Nanobody design against Kosakonia EthD

The target was EthD, an ethyl tert-butyl ether degradation protein from Kosakonia, and the binder was a nanobody. The binding results described here all came from computation, as did the structures, and none was measured.

Target sequence: MSTSTFTLYVTYYGDPQSRFDRDYYVNSHIPLVIKAFQPYGLLSAAALFPAVEQTGTVAIAECVFRDEEAMKAAFNSPEAPEVTGDVPHFTDLTPSMLRAVAL

Starting nanobody: DVQLQESGGGSVQAGGSLTLSCTASGLILRILRSGWYRQAPGKERELIATIMLLGFTEYKDSVQGRFIITRDNTGDNTKSTVTLQMNRLKPEDTAVYYCNTQNWGRREDTWGQGTRVTVSS

The site on the target combined a helical stretch from Glu68 to His89, strand residues such as Phe6 and Met97, and loop residues including Thr94 and Pro95. Numbering runs sequentially along each chain and follows no antibody scheme. Each variant carried two swaps in the nanobody and was compared with the parent, the best design up to that point. Swaps were carried forward only where stated.

The first variant had lysine in place of Leu32 and methionine in place of Trp104, and predicted affinity fell sharply. Leu32 had rested against the target's Phe75 and Met97, while Trp104 covered target Thr84, Val87, Pro95 and Met97. The variant could not be placed reliably. Adding a charge and removing a broad ring probably both suited this greasy surface poorly, though their effects could not be separated.

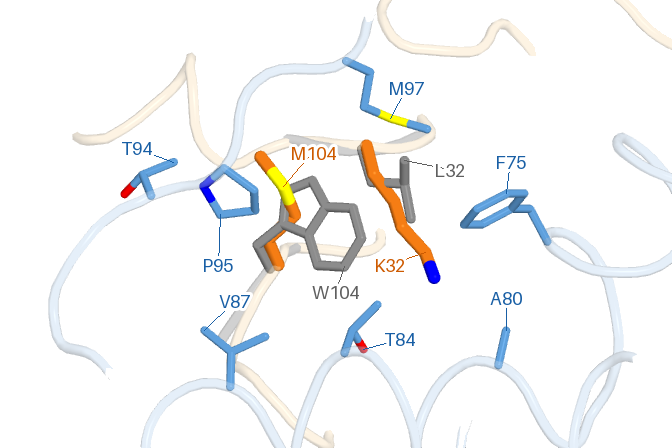
Lys32 and Met104, laid onto the parent's pose near target Phe75, Val87 and Met97, with old side chains gray, new ones orange and target residues blue. These views use one predicted model apiece and draw its polar contacts as dashes; the description keeps to bonds found in a majority of the models.

With alanine in place of Leu29 and leucine in place of Gln102, predicted binding was stronger. Position 29 only grazed target Thr94 before and after. Leu102 settled against target Ala80, Pro81 and Thr84, which glutamine had merely brushed, suggesting that this patch preferred a nonpolar partner. The binder's Arg33 also gained a hydrogen bond to the backbone of target Phe75, and its Thr50 gained one to target Asn76. This variant became the parent.

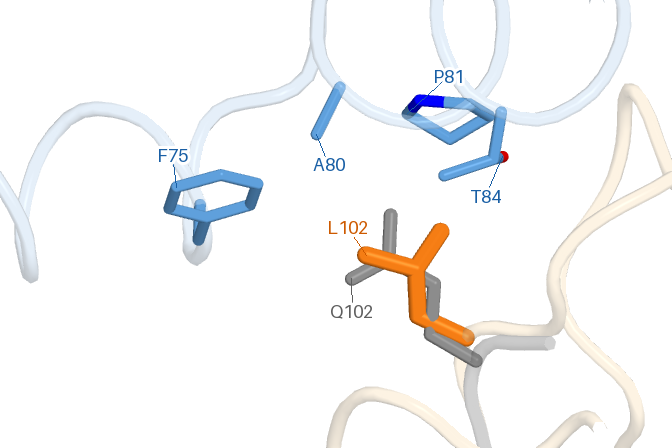
Leucine in place of Gln102, beside target Phe75, Ala80, Pro81 and Thr84.

Tyrosine in place of Thr57, together with asparagine in place of Gly105, left predicted affinity about the same. Both positions kept their hydrogen bonds, to target Lys72 and Thr84 respectively. These bonds used the binder's backbone, which probably explains why they survived. Asn105 also reached target Pro88, with no evident benefit.

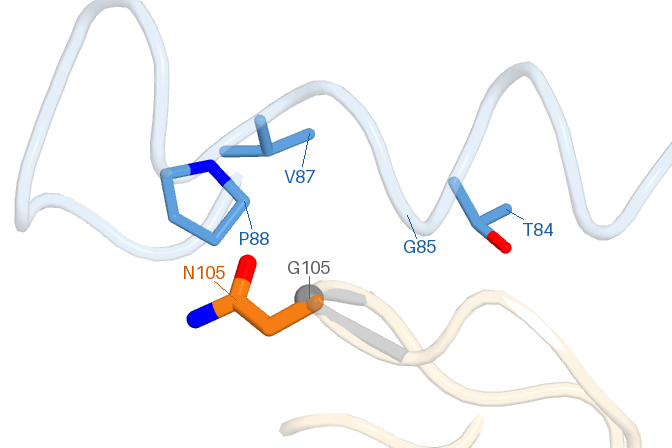
Asparagine in place of Gly105, near target Thr84, Gly85, Val87 and Pro88.

The predicted effect of proline in place of Ala29 and serine in place of Arg106 was neutral. Pro29 stayed at the fringe of target Thr94, and Ser106 made the same backbone hydrogen bonds to target Thr84 and Gly85 as arginine had. The binder's Asn103 lost its backbone bond to target Thr84 at little apparent cost.

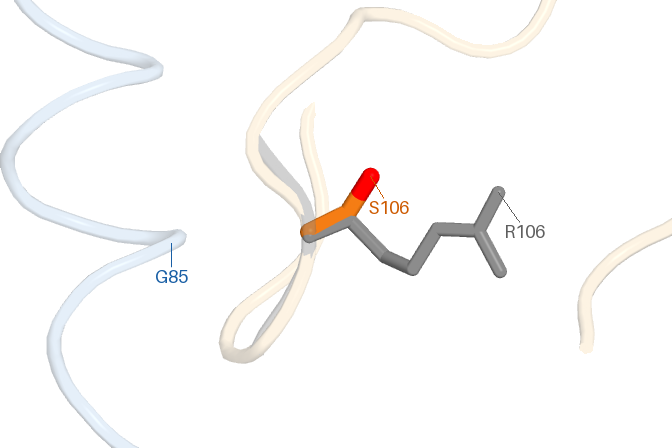
Serine in place of Arg106, next to target Gly85.

Isoleucine in place of both Arg33 and Leu54 made predicted binding much weaker, and no dependable pose emerged. Isoleucine's side chain could not supply Arg33's hydrogen bond to the backbone of target Phe75. At position 54, branching closer to the backbone may also have disturbed the fit that leucine had against target Met97.

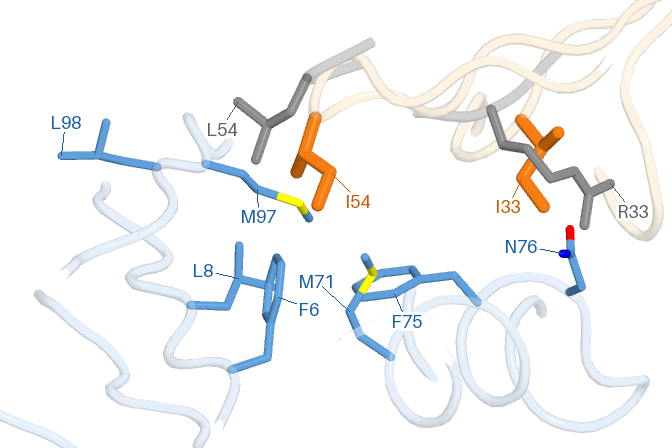
Isoleucine in place of Arg33 and Leu54, with target Phe75, Asn76, Met97 and Leu98.

For aspartate in place of Phe56 and phenylalanine in place of Leu102, the predicted effect was strongly negative. Phe56 had nestled among target Phe6, Glu68, Met71 and Lys72, so aspartate would remove a ring and bring a negative charge near Glu68. Phe102 may have been too bulky for leucine's spot by target Ala80 and Pro81. Both explanations remained inferences, since the variant's position on the target was uncertain.

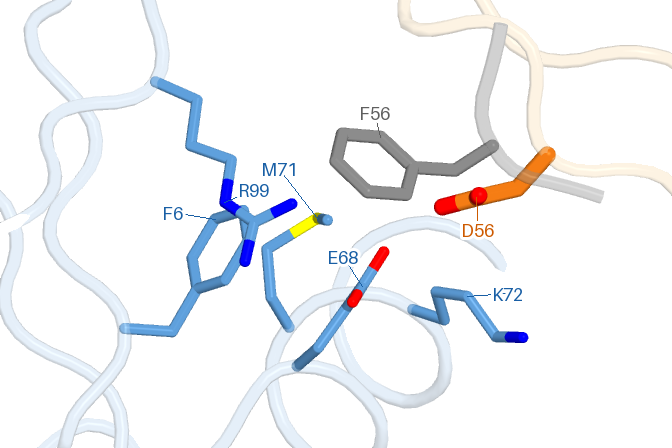
Aspartate in place of Phe56, among target Phe6, Glu68, Met71 and Lys72.

Predicted affinity rose with leucine in place of Met52 and serine in place of Asn103. Methionine had touched target Met71 and Phe75, and the less flexible leucine met Lys72 as well. Ser103 gave up a backbone hydrogen bond to target Thr84. Elsewhere, the binder's Arg33 added bonds to the backbone of target Asn76 and Ser77, Arg30 lay closer against target Thr94, and Trp104 lost contact with target Met97. A better fit around the helix may explain the gain, though neither swap could be credited alone. Both passed into the new parent.

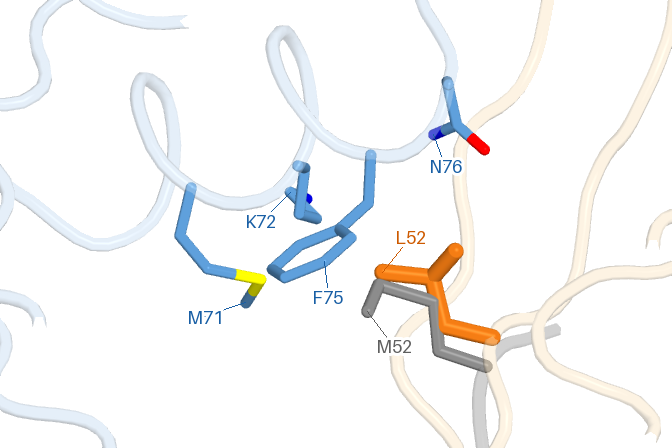
Leucine in place of Met52, beside target Met71, Lys72, Phe75 and Asn76.

A variant with glutamine in place of Thr57 and tyrosine in place of Glu58 showed little change in predicted binding. Gln57 kept the backbone bond to target Lys72. Glu58 had formed a salt bridge with that lysine while sitting close to the like charge of target Glu69, whereas Tyr58 only skimmed target Asn76. Losing an attraction and a repulsion together may have evened out.

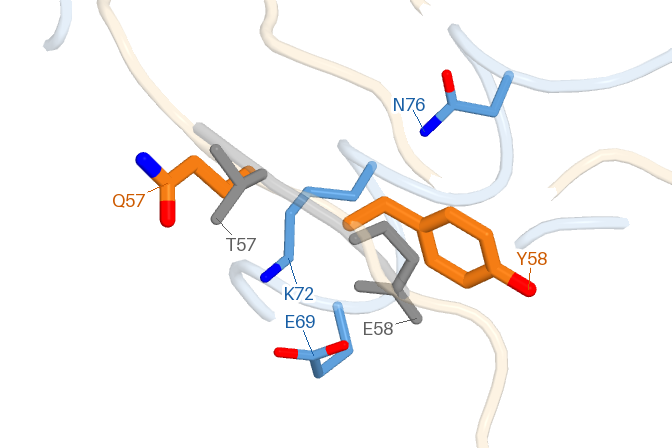
Gln57 and Tyr58, near target Glu69, Lys72 and Asn76.

With asparagine in place of Arg33 and phenylalanine in place of Asp109, predicted affinity fell. Asn33 still bonded to the backbone of target Phe75 but lost Asn76 and Ser77, probably because it lacked arginine's reach and multiple hydrogen-bond donors. Phe109 leaned on target Pro81, which aspartate had hardly met, but the pair was still a net loss.

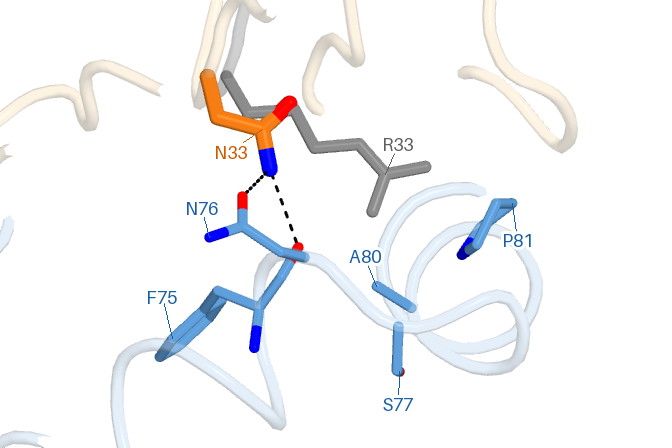
Asparagine in place of Arg33, by target Phe75, Asn76 and Ser77.

Proline in place of both Leu53 and Arg107 made no clear difference to predicted affinity. Pro53 made fuller contact with target Met97 as the binder's Leu54 lost it, so one neighbour seemed to stand in for the other. Pro107 only brushed target Pro81 and Gly85, where arginine had lain against Gly85.

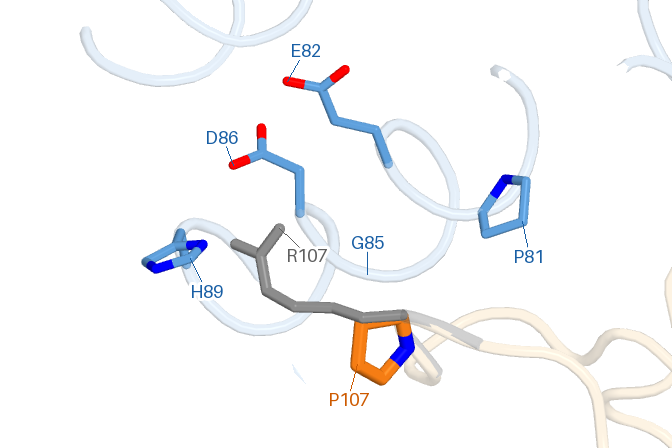
Proline in place of Arg107, near target Pro81, Glu82 and Gly85.

Serine in place of Arg106 was then paired with proline in place of Arg107, and predicted binding held steady. The backbone bonds from position 106 to target Thr84 and Gly85 persisted, and Pro107 stayed against Gly85. Neither arginine's charge appeared necessary, despite the nearby target Glu82 and Asp86.

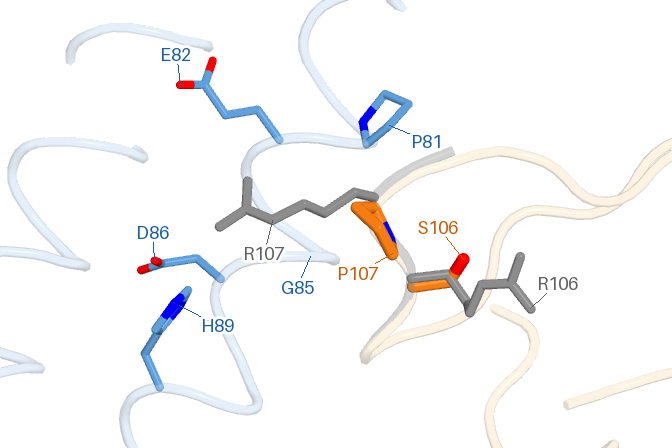
Ser106 and Pro107, with target Glu82, Gly85, Asp86 and His89.

Tyrosine in place of Ala29, again with serine in place of Arg106, had a negligible predicted effect. Tyr29 made real contact with target Thr94, the binder's Trp104 picked up target Thr94 and Met97, and Ser106 preserved the backbone bonds. The contacts did not explain why this extra coverage brought no gain.

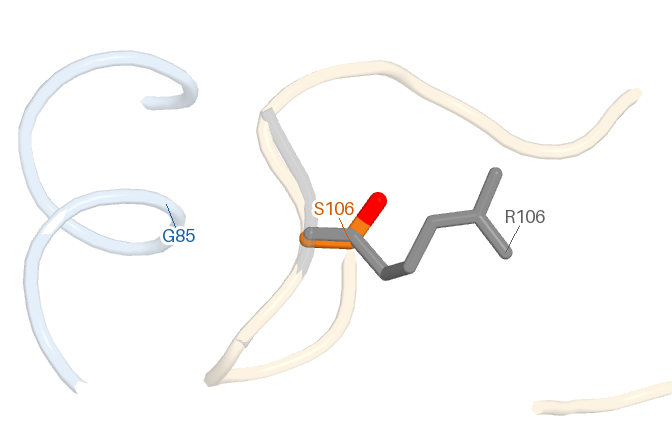
Serine in place of Arg106, shown with target Gly85.

Predicted binding was far weaker with glutamine in place of Arg30 and tyrosine in place of Arg33. Gln30 lost arginine's hydrogen bond to target Thr94. Tyr33 lay against target Phe75 but made none of the bonds to the backbone from Phe75 to Ser77. The binder's Leu32 also left target Met97 and its Leu52 left target Met71, while new contacts formed nearby, suggesting a shift in the interface once those polar anchors were gone.

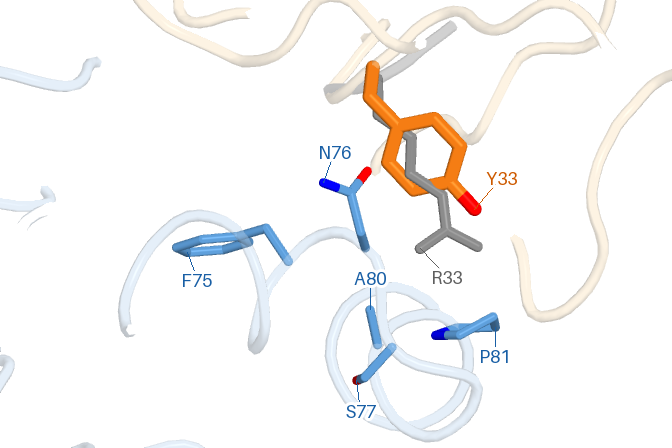
Tyrosine in place of Arg33, beside target Phe75, Asn76 and Ser77.

Valine in place of Ile28 and threonine in place of Glu58 left predicted affinity essentially level. Position 28 had no lasting contact with the target in either form. Thr58 rested against target Lys72 without a salt bridge and removed the like charge near target Glu69, another sign that the charge at this position was dispensable.

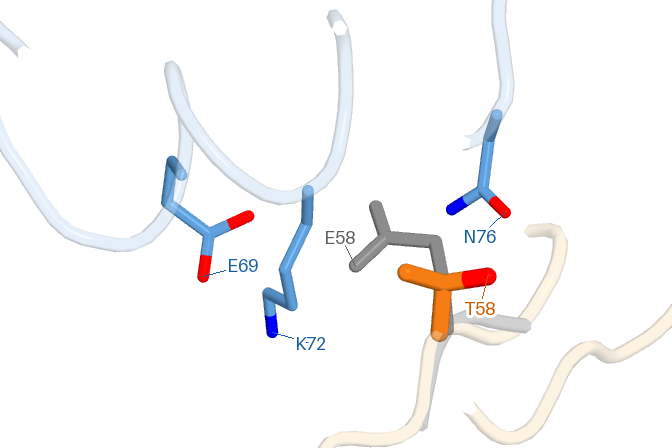
Threonine in place of Glu58, near target Glu69, Lys72 and Asn76.

The predicted effect was negative for serine in place of Gly105 and threonine in place of Arg107. Ser105 retained the backbone bond to target Thr84 and added contact with Pro88, while Thr107 still touched target Gly85. These contacts offered no explanation for the drop, particularly as both positions had accepted other residues earlier.

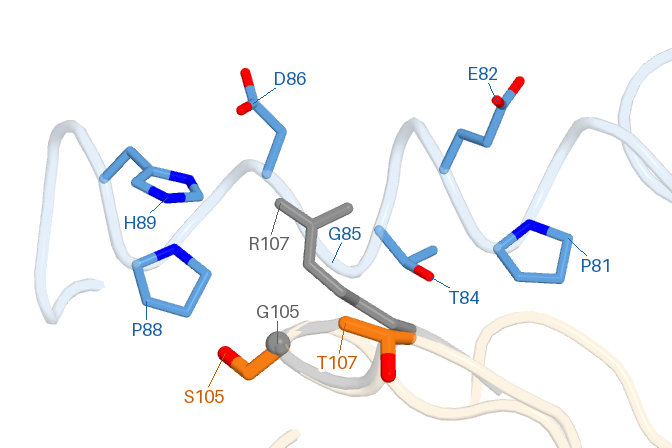
Ser105 and Thr107, with target Thr84, Gly85 and Pro88.

With tryptophan in place of Arg33 and tyrosine in place of Thr50, predicted affinity fell steeply. Both original residues had hydrogen-bonded at target Asn76, with arginine also reaching the backbone on either side. The variant had no trustworthy pose, plausibly because two large rings crowded this spot and displaced those bonds.

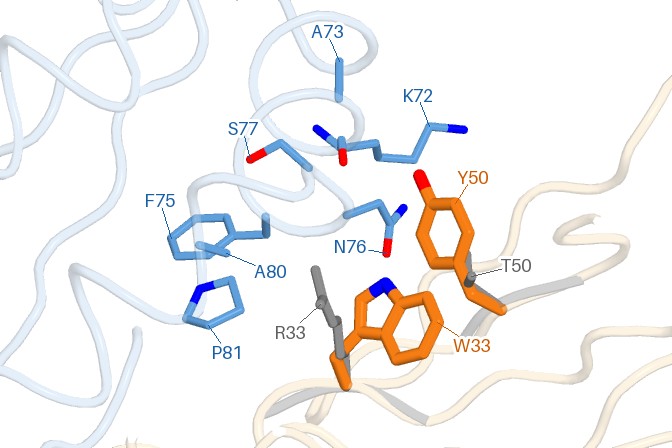
Trp33 and Tyr50, laid onto the parent's pose near target Phe75, Asn76 and Ser77.

Serine in place of Thr57 with leucine in place of Gly105 gave weaker predicted binding. The backbone bonds to target Lys72 and Thr84 remained, and Leu105 added contact with target Val87 and Pro88. The loss was not apparent from the contacts. Glycine may have suited the loop's shape, but asparagine had been tolerated there, so it was not a strict requirement.

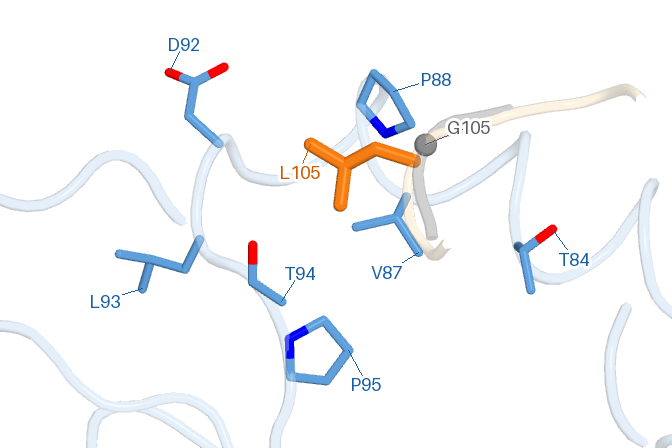
Leucine in place of Gly105, beside target Thr84, Val87 and Pro88.

Asparagine in place of Leu52 and threonine in place of Gly105 had a large negative predicted effect, and the binder's placement became unreliable. Leu52 had covered target Met71, Lys72 and Phe75, a largely nonpolar surface where an amide would probably find few partners. Thr105 may also have strained the loop where glycine had bonded to target Thr84.

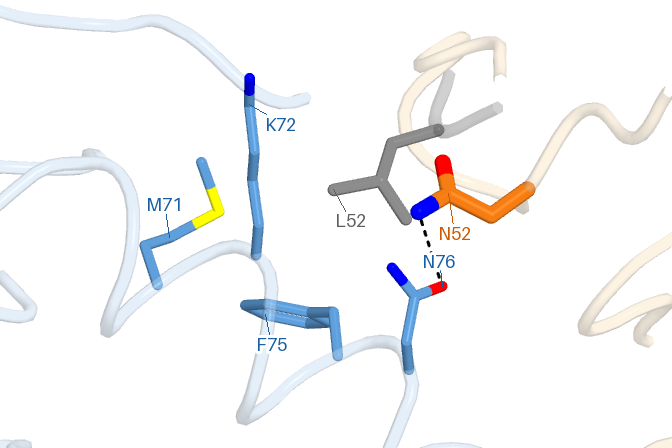
Asparagine in place of Leu52, among target Met71, Lys72, Phe75 and Asn76.

The best design overall carried Ala29, Leu52, Leu102 and Ser103. Its predicted binding was much stronger than that of the starting nanobody, and its interface was modelled with confidence.

Final nanobody: DVQLQESGGGSVQAGGSLTLSCTASGLIARILRSGWYRQAPGKERELIATILLLGFTEYKDSVQGRFIITRDNTGDNTKSTVTLQMNRLKPEDTAVYYCNTLSWGRREDTWGQGTRVTVSS

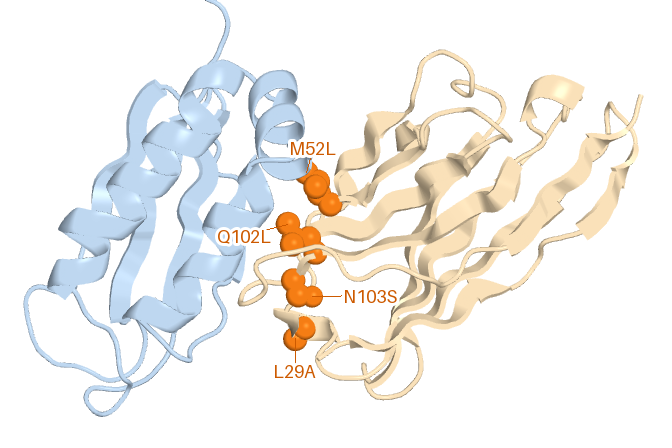
The whole final complex, with the target pale blue, the binder pale orange and side chains that differ from the start as orange spheres.

Since the swaps came in pairs, preferences at single positions were inferred. The predictions favored nonpolar binder residues over the target's greasy surfaces: Leu32 and Leu52 around Phe75, Phe56 by Phe6 and Met71, Leu102 on Ala80 and Pro81, and Trp104 over Val87 and Pro95. They also favored polar anchors, chiefly the binder's Arg33 at the target backbone from Phe75 to Ser77, supported by Thr50 at target Asn76 and Arg30 at target Thr94. Binder positions 57, 105 and 106 bonded through their backbones, with glycine the safest choice at 105, while 29, 58 and 106 accepted varied side chains. The changes to avoid, according to the predictions, were replacing Arg33, putting charged or polar groups at 32, 52 or 56, and adding bulky rings beside target Asn76.